The target is FlhE, a flagellar protein from the bacterium Brenneria. Its site is a stretch of β-strands and adjoining loops, mixing hydrophobic, polar and charged side chains.

Target sequence: MRKRFSGLDQYLHLPREVMALFLLFPVCGVQAEERSGSWSDEGKQWVLNQRGRPAVSPLFSVSEKLPQSARVTTVYWQYKLTRKALPSGLKVMLCTTIRCMDLRGGKGISQAFTGDWAGHDFYFSFSLPGKGAIKPPIRVLDSQLIVNYQY

The starting binder, an antibody Fv: VH: QVQLVQSGAEVKKPGASVKVSCKASGYTFTDYAIHWVRQAPGQGLEWMGRIDFEYDEIKYAPRLQDRVTMTRDTSTSTVYMELSSLRSEDTAVYYCARDYFDLFPLPGQFQYWGQGTTVTVSS VL: DVVMTQSPLSLPVTLGQPASISCKSSQSLLLIKGKYLLNWFQQRPGQSPRRLIYKASNRDSGVPDRFSGSGSGTDFTLKISRVEAEDVGVYYCMQNNYLTVTFGQGTRLEIK

Predicted structure:
């Protein structure tokens, strides 16, 4: 049984009360700390209904402005279709304005974007060769992206 | 109740092949991946590969990819692992384990294991 | 490939005393902020492995609360607050990033 992740939107909830808690603790020794972060986006839906034309997803975007020094380390991606059998020749890519990578299966990890600016928008691109309508259309119902970065 | 039931012990000569089965029950077979893990006597666990039935994705451990083949029979809810060109160092207990990899909080990674299948390779 | 390194490899412990097992990975196991793709298993003699901890700190159902997992990034720890006789066995950490799966070498816990 699969449960929804109900806490994802809380990653961006960093109220000033968290900052104030540091004032209540005794002075600690200085520690070198790795600067890292992550963002995620989900719930995009789209349909591939024509052969010979890529169907691109809505953009997966960070909700906060990231500094240019924020650089991708790893990207986790996942999509699910309304059907488990894929048409022969389906090509799936994950892209930014800089590069695309070919995807295999319906989920995975990528280091293909390592070093890219972490604030880029991402999208999926689905295509089938040939001409004409796809019947029934291929629908993407679950989609998820996690972008990890350092700065 | 989730169960993974493996085939019985095997004795093989070097150079032969072995095919171990893992029959799944108590869940929707095609919703989860099956991994194979082996353990030589007195040694640690070694991942051999997985078969994920979502989009028929298979991945082999690089060290074994030349000799291992994983297949399935959906009609019997059974996964097979075949290891060819057997050597004495392939003597091990072979386990299947179920995986559900999801990006969100309740992953079913390796929660259920088969009972193990002893494969002995000797002259 | 992700390399998982456990220490110690042999851990003799007096009954009732705490035990601690370290697991280090060659690269970060971060899934998303605060969540890590790190699992802990117990293997009792003659048995299949049993999962104890998933996502670094979450206890499986039926695992006693004397077991706890912690850590972040590349450094993880399994702790047993009070070792009992039934805890004898080998403990493994494992990463699973869906591309590959790797185990630590194992830590043999024994009662001395």
């Amino acid at each position: 049984m699969r449960k929804r992740f109900s806490g994802l939107d809380q990653y961006l909830h960093l109220p000033r009360e968290v900052m104030a808690l540091f004032l209540l603790f005794p002075v600690c020794g200085v520690q070198a700390e790795e600067r890292s972060g992550s963002w995620s986006d989900e719930g995009k839906q789209w349909v591939l209904n024509q052969r010979g034309r890529p169907a691109v997803s809505p953009l997966f975007s960070v909700s906060e402005k990231l500094p240019q020094s924020a650089r991708v380390t790893t990207v986790y991606w996942q999509y699910k279709l309304t059907r488990k059998a894929l048409p022969s020749g389906l090509k799936v890519m994950l892209c930014t304005t800089i590069r695309c990578m070919d995807l295999r299966g319906g989920k995975g990890i990528s280091q293909a974007f390592t070093g890219d600016w972490a604030g880029h928008d991402f999208y999926f691109s689905f295509s089938l060769p040939g001409k004409g309508a796809i019947k029934p259309p291929i629908r993407v119902l679950d989609s998820q992206l996690i972008v990890n970065y350092q700065y | 109740q989730v169960q993974l039931v493996q085939s019985g012990a095997e004795v093989k000569k070097p150079g032969a092949s072995v095919k171990v089965s893992c029959k799944a029950s108590g869940y929707t077979f095609t919703d989860y991946a099956i991994h194979w893990v082996r353990q030589a006597p007195g040694q640690g666990l070694e991942w051999m590969g997985r078969i994920d039935f979502e989009y028929d994705e298979i991945k082999y451990a690089p060290r074994l990819q030349d000799r291992v083949t994983m297949t399935r029979d959906t009609s019997t809810s059974t996964v097979y692992m075949e290891l060819s060109s057997l050597r004495s160092e392939d003597t091990a207990v072979y386990y299947c384990a179920r995986d559900y990899f999801d990006l969100f909080p309740l992953p079913g990674q390796f929660q259920y294991w088969g009972q193990g299948t002893t494969v002995t390779v000797s002259s | 490939d992700v390399v998982m390194t456990q220490s110690p490899l042999s851990l003799p412990v007096t009954l009732g005393q705490p035990a601690s097992i370290s697991c280090k990975s060659s690269q970060s196991l971060l899934l998303i902020k605060g969540k890590y793709l790190l699992n802990w298993f117990q293997q009792r003699p003659g048995q299949s492995p049993r999962r104890l901890i998933y996502k670094a700190s979450n206890r499986d159902s039926g695992v006693p609360d004397r077991f706890s997992g912690s850590g972040s990034g590349t450094d993880f720890t399994l702790k047993i607050s009070r070792v009992e006789a039934e805890d004898v066995g080998v403990y493994y950490c494992m990463q699973n990033n869906y591309l590959t799966v790797t185990f630590g070498q194992g830590t043999r816990l024994e009662i001395k």

All structures and binding outcomes here are computed predictions, and none has been measured in an experiment. Binder residues carry H: or L: for the heavy or light chain, target residues have no prefix, and numbering is sequential along each chain.

At the start, CDR-H1 and CDR-H2 meet the region around Lys80 and Lys84, CDR-H3 and CDR-L1 cover Tyr76 and Ile146, and CDR-L3 rests against Lys107 and Ile109. Each trial alters the best design so far, called the reference, and is compared with it.

## Trial 1: H:L106K and L:L30D

Together, H:L106K and L:L30D give a poorer predicted binder. H:Leu106 in CDR-H3 has no lasting target contact, while L:Leu30 in CDR-L1 lies against Asn148 and hydrogen-bonds to Tyr76 through its backbone. The variant cannot be placed reliably on the target. A charge at L:30 may unsettle the loop, but either change could be responsible.

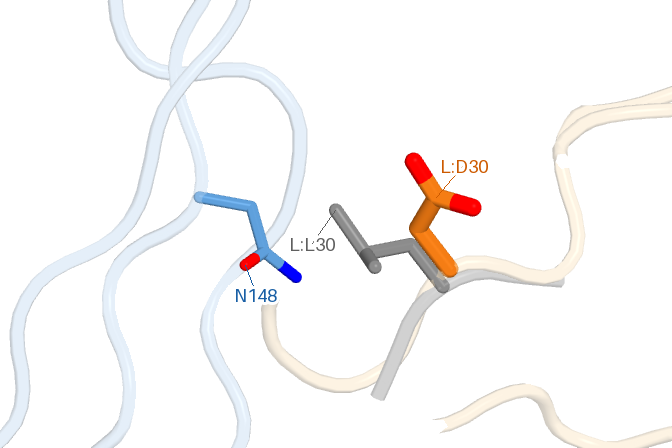
L:L30D near Asn148, with the variant laid onto the reference pose, the old side chain gray, the new one orange and the target blue. Each close-up shows one of several predicted models, with close polar atoms joined by dashes; the description keeps to bonds found in a majority of the models.

## Trial 2: H:Y100V and H:P105Y

With H:Y100V and H:P105Y, both in CDR-H3, predicted binding is about the same, and the reference stays. H:Tyr100 only grazes Lys80, and neither H:Pro105 nor the new residues keep steady contact with the target. That may be why such different side chains are tolerated.

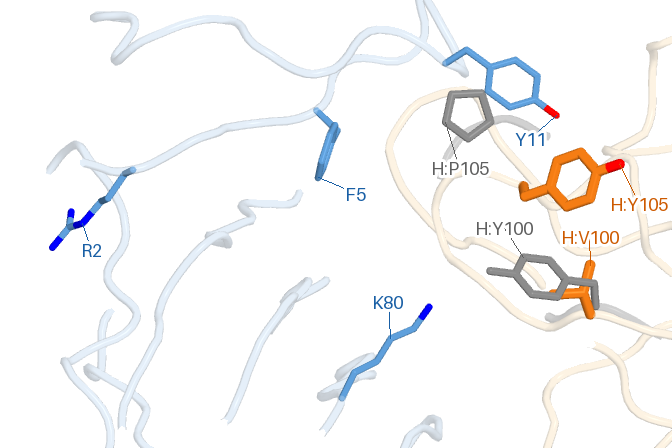
H:Y100V and H:P105Y, with Arg2, Phe5, Tyr11 and Lys80.

## Trial 3: L:L30T and L:L31N

The variant carrying L:L30T and L:L31N is a poorer predicted binder. In the reference, L:Leu31 rests on Tyr76 and Ile146, and its backbone hydrogen-bonds to Asn148, which L:Leu30 also touches. No dependable pose emerges for the variant. Polar replacements plausibly cover this partly hydrophobic patch less well, though their effects cannot be separated.

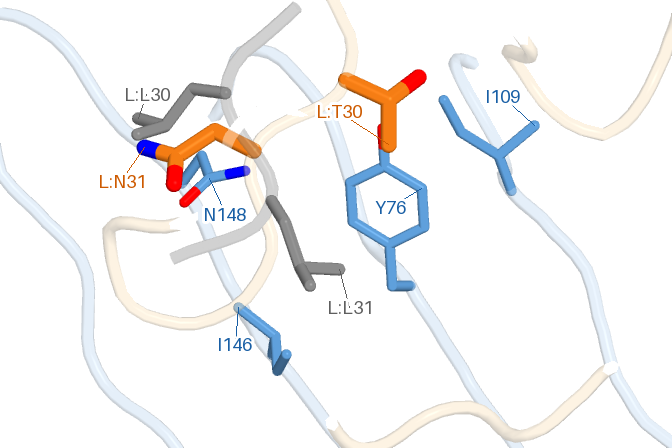
L:L30T and L:L31N laid onto the reference pose, with Tyr76, Ile109, Ile146 and Asn148.

## Trial 4: H:Y55I

The single change H:Y55I in CDR-H2 yields a poorer predicted binder. H:Tyr55 nestles among Leu81, Lys84, Leu86 and Gly106 and hydrogen-bonds to the Leu81 backbone. Isoleucine has neither the broad ring nor the hydroxyl, which probably explains the loss, although the variant's placement is too uncertain to show its contacts.

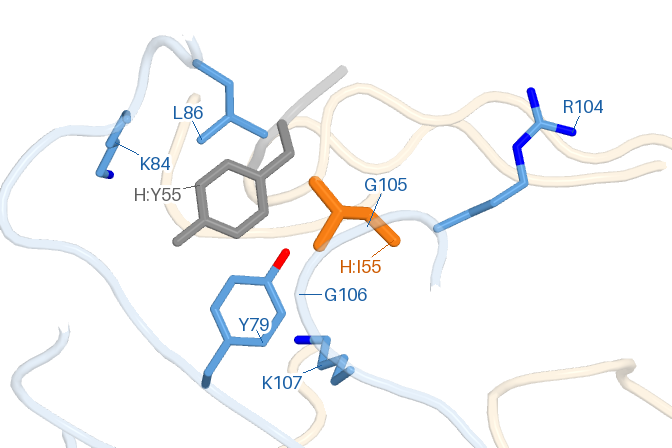
H:Y55I laid onto the reference pose, with target residues including Lys84, Leu86 and Gly106.

## Trial 5: L:I32Y

The single change L:I32Y in CDR-L1 makes a better predicted binder and is carried forward. L:Ile32 touches only Ile146. Tyrosine keeps that contact, extends across Ser38, Trp39 and Ser40, and hydrogen-bonds to Ser40. H:Phe104 also gains contact with Ile146. A flat ring with a polar tip seems to suit this mixed strand surface.

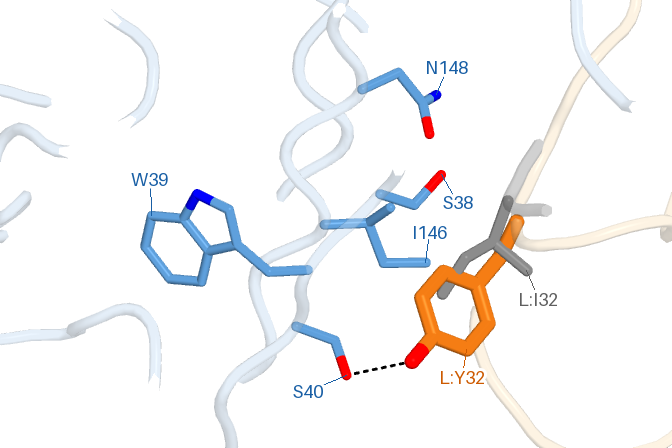
L:I32Y with Ser38, Trp39, Ser40 and Ile146, the old binder laid onto the new pose.

## Trial 6: H:E54Q and L:L99E

Combining H:E54Q and L:L99E produces a far better predicted binder, which becomes the reference. In CDR-H2, the salt bridge from H:Glu54 to Lys80 gives way to a faint touch by glutamine. In CDR-L3, L:Leu99 sits against Ile109, which glutamate only brushes. Elsewhere, H:Asp102 gains a hydrogen bond to Gln78. These contacts do not readily explain so large a gain, and neither change can be credited alone.

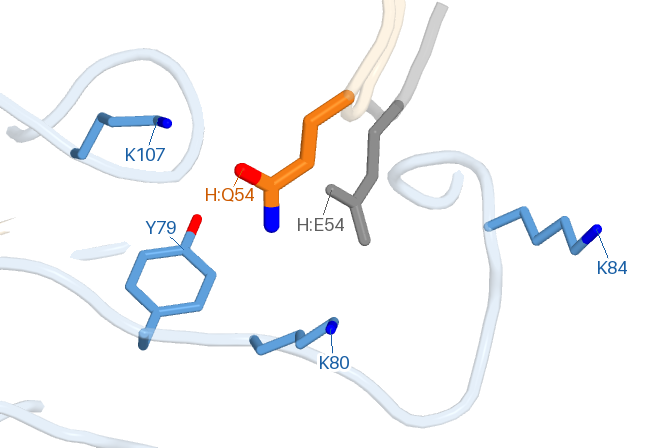
H:E54Q, with Tyr79, Lys80, Lys84 and Lys107.

## Trial 7: L:L30D and L:Y32N

L:L30D with L:Y32N results in a far poorer predicted binder. The reference uses these positions to hold Tyr76, Asn148, Ile146 and the Ser38 to Ser40 strand, and the variant has no trustworthy pose. Short polar side chains likely remove much of the packing surface of CDR-L1.

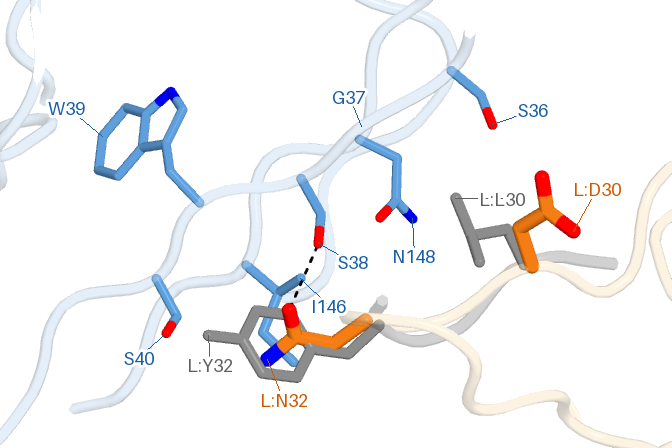
L:L30D and L:Y32N, with target residues including Ser38, Trp39, Ser40, Ile146 and Asn148.

## Trial 8: H:Q54D and H:F104R

H:Q54D with H:F104R results in a better predicted binder, and both changes enter the reference. H:Asp54 exchanges glutamine's faint contact with Lys80 for a salt bridge to Lys84. In CDR-H3, H:Phe104 lies on Ser40 and Ile146 with a backbone hydrogen bond to Gln144, whereas arginine runs along Gln144 and forms salt bridges with Glu42 and Asp142.

Elsewhere, H:Glu57 pairs with the target's own Arg104, and the H:Thr30 backbone bonds to Lys84, while L:Leu30 loses its bond to Tyr76. Better charge matching is a plausible cause, though each change's share is unknown.

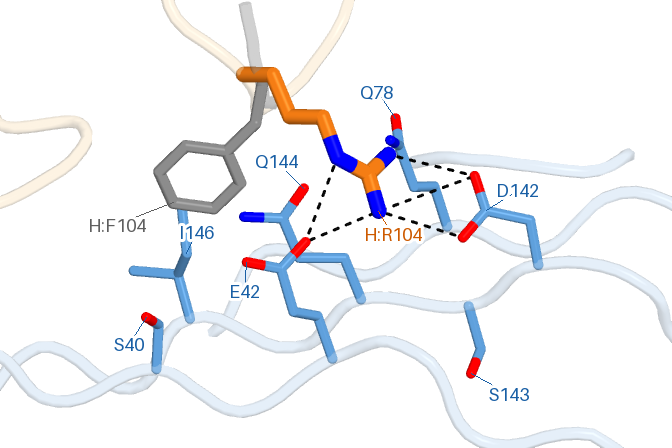
H:F104R, with target residues including Ser40, Glu42, Asp142, Gln144 and Ile146.

## Trial 9: H:R104Y and L:E99Y

A far poorer predicted binder comes from H:R104Y and L:E99Y. H:Tyr104 loses the salt bridges to Glu42 and Asp142 and scarcely reaches Gln144, while L:Tyr99, like glutamate, merely skims Ile109. The pose shifts, breaking the links from H:Thr30 to Lys84 and H:Asp102 to Gln78, along with the H:Glu57 salt bridge. This fits a preference for positive charge at H:104, without isolating it.

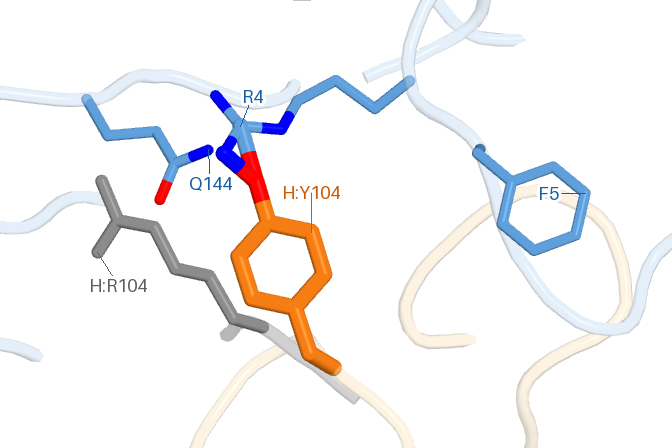
H:R104Y with Arg4, Phe5 and Gln144, the old binder laid onto the new pose.

## Trial 10: H:E57D and H:D102N

After H:E57D and H:D102N, the design is a far poorer predicted binder. In CDR-H2, H:Glu57 forms a salt bridge with the target's Arg104 and hydrogen-bonds to the Gly105 backbone, but the shorter aspartate only leans on Gly105. In CDR-H3, asparagine loses the bond from H:Asp102 to Gln78. Even conservative changes appear costly where reach or charge matters.

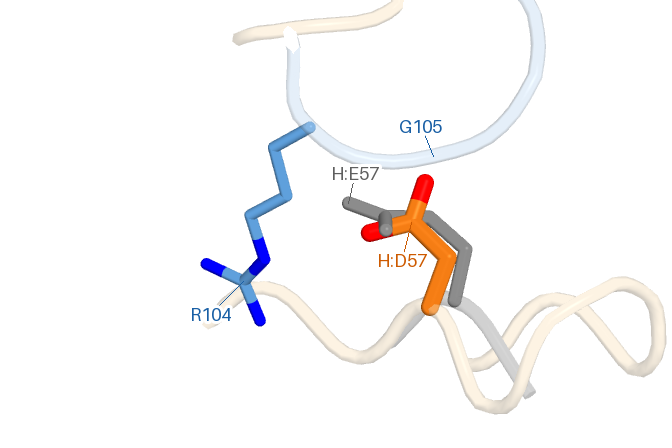
H:E57D, with the target's Arg104 and Gly105.

## Trial 11: H:D54W and H:D102N

Pairing H:D54W with H:D102N gives a far poorer predicted binder. The carboxylates that engage Lys84 and Gln78 are gone, and the variant cannot be positioned with confidence. Lost negative charge near the target's lysines could be responsible, as could the bulk of tryptophan.

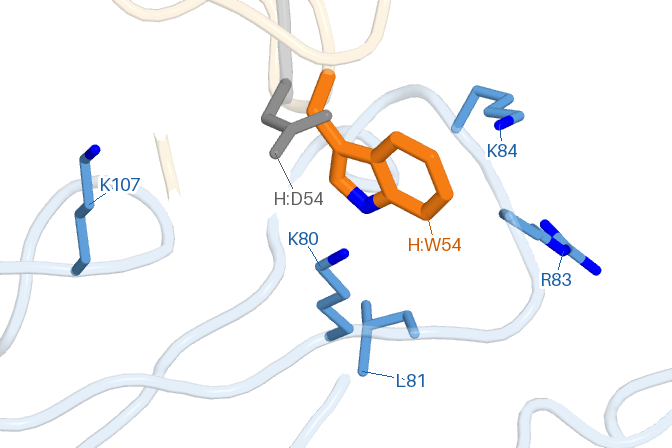
H:D54W, with Lys80, Leu81, Arg83, Lys84 and Lys107.

## Trial 12: H:F53L

On its own, H:F53L makes a far poorer predicted binder. H:Phe53 hardly touches Lys84, and leucine has no stable target contact. Its neighbours respond, however: H:Asp54 switches from Lys84 to Lys107, and H:Thr30 and H:Tyr55 lose their backbone hydrogen bonds to Lys84. The ring may therefore support the loop shape that holds this lysine.

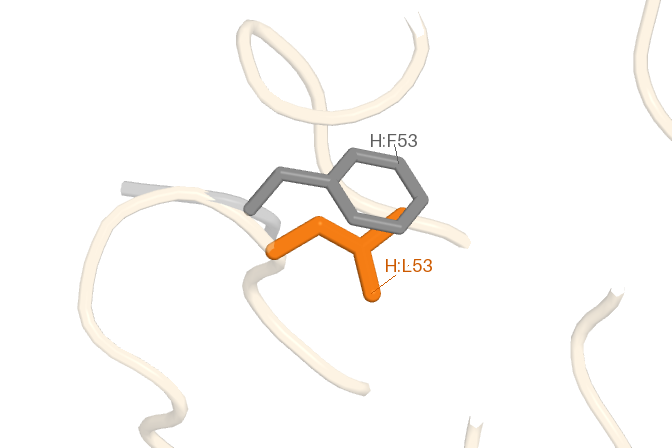
H:F53L, with no target residue close enough to be drawn.

## Trial 13: L:Y32L

The L:Y32L variant is a far poorer predicted binder. Leucine retains Ile146 but gives up Ser38, Trp39 and Ser40, including the hydrogen bond. L:Lys33 also stops packing against Ser38, although L:Leu30 regains its bond to Tyr76. Reduced coverage of the strand probably contributes to the drop.

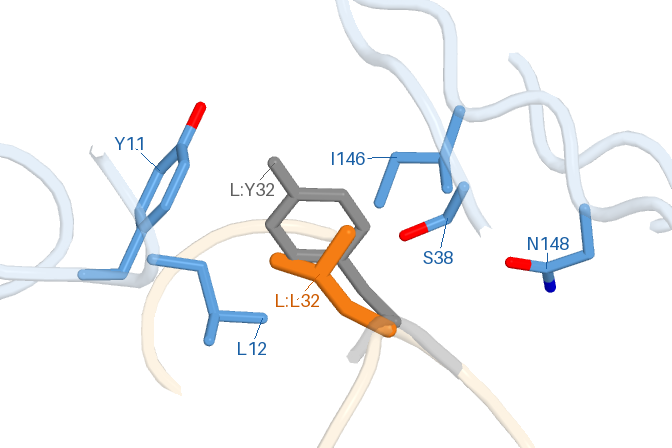
L:Y32L with Tyr11, Leu12, Ser38, Ile146 and Asn148, the old binder laid onto the new pose.

## Trial 14: H:D31Y and L:Y32N

Introducing H:D31Y and L:Y32N leaves a far poorer predicted binder. H:Asp31 in CDR-H1 has only marginal contact with Lys84, whereas L:Tyr32 is broadly engaged. No reliable pose is available for the variant. Suspicion falls on L:Y32N, shared with trial 7, but it is not tested alone in either trial.

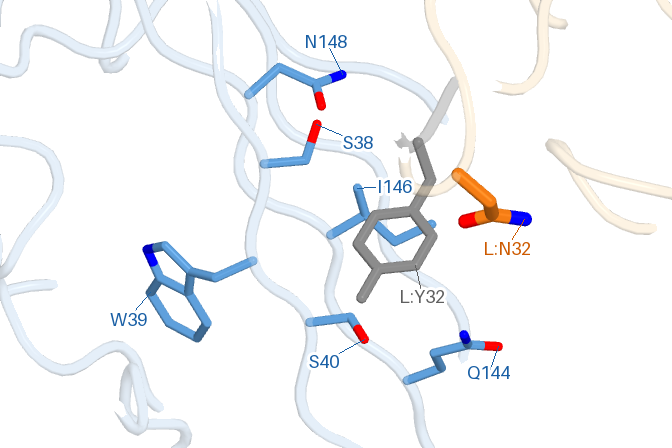
L:Y32N laid onto the reference pose, with target residues including Ser38, Trp39, Ser40 and Ile146.

## Trial 15: H:G108D and L:Y32I

H:G108D and L:Y32I together give a comparable predicted binder, so the reference stands. Neither glycine nor aspartate at H:108 in CDR-H3 steadily contacts the target, and L:Ile32 keeps only Ile146. Contacts from H:Thr30 to Lys84 and H:Arg104 to Asp142 disappear, as does L:Lys33 packing against Ser38. New salt bridges join H:Asp54 to Lys107 and H:Asp102 to Lys80. These may offset the loss of tyrosine, which outperforms isoleucine in trial 5, but the contacts do not settle the matter.

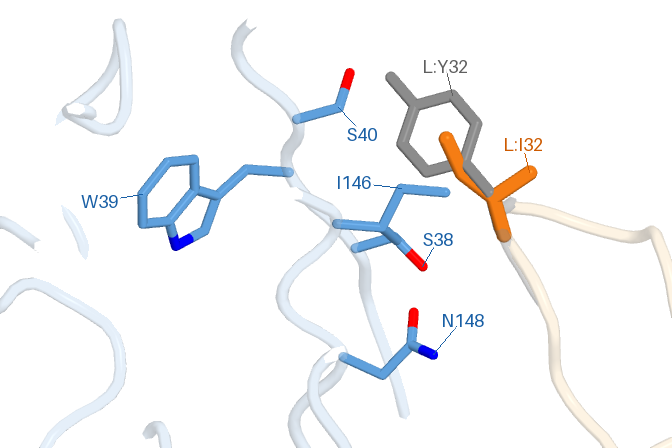
L:Y32I, with Ser38, Trp39, Ser40, Ile146 and Asn148.

## What the predictions favor

The best design is the reference from trial 8, a far better predicted binder than the start. Relative to the start, it carries H:E54D, H:F104R, L:I32Y and L:L99E.

Final sequences: VH: QVQLVQSGAEVKKPGASVKVSCKASGYTFTDYAIHWVRQAPGQGLEWMGRIDFDYDEIKYAPRLQDRVTMTRDTSTSTVYMELSSLRSEDTAVYYCARDYFDLRPLPGQFQYWGQGTTVTVSS VL: DVVMTQSPLSLPVTLGQPASISCKSSQSLLLYKGKYLLNWFQQRPGQSPRRLIYKASNRDSGVPDRFSGSGSGTDFTLKISRVEAEDVGVYYCMQNNYETVTFGQGTRLEIK

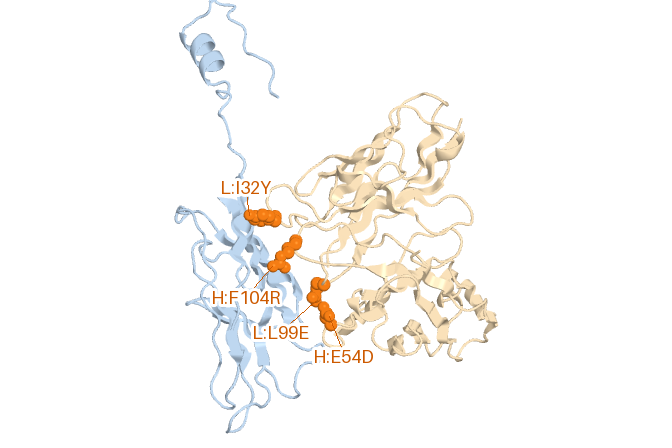
The whole final complex, with the target pale blue, the binder pale orange and side chains that differ from the start as orange spheres.

The clearest preferences, each supported by a single change, are for aromatic residues. The predictions favor tyrosine at L:32 across Ser38 to Ser40, tyrosine at H:55 against Leu81 and the Lys84 loop, and phenylalanine at H:53, apparently as loop support.

Paired changes suggest a charge pattern as well: arginine at H:104 for Glu42 and Asp142, glutamate at H:57 to reach the target's Arg104, and aspartate at H:102 for Gln78. Aspartate or glutamine at H:54 and glutamate at L:99 appear in improved designs, though their individual value is unresolved. Over Tyr76 and Ile146, the modelled interface keeps hydrophobic cover from L:Leu31 and the untested H:Leu103.

The predictions argue against short polar residues at L:30 to L:32, against trading the key aromatic rings for aliphatic side chains without compensation, and against shortening or neutralizing the well-placed charged residues at H:57, H:102 and H:104.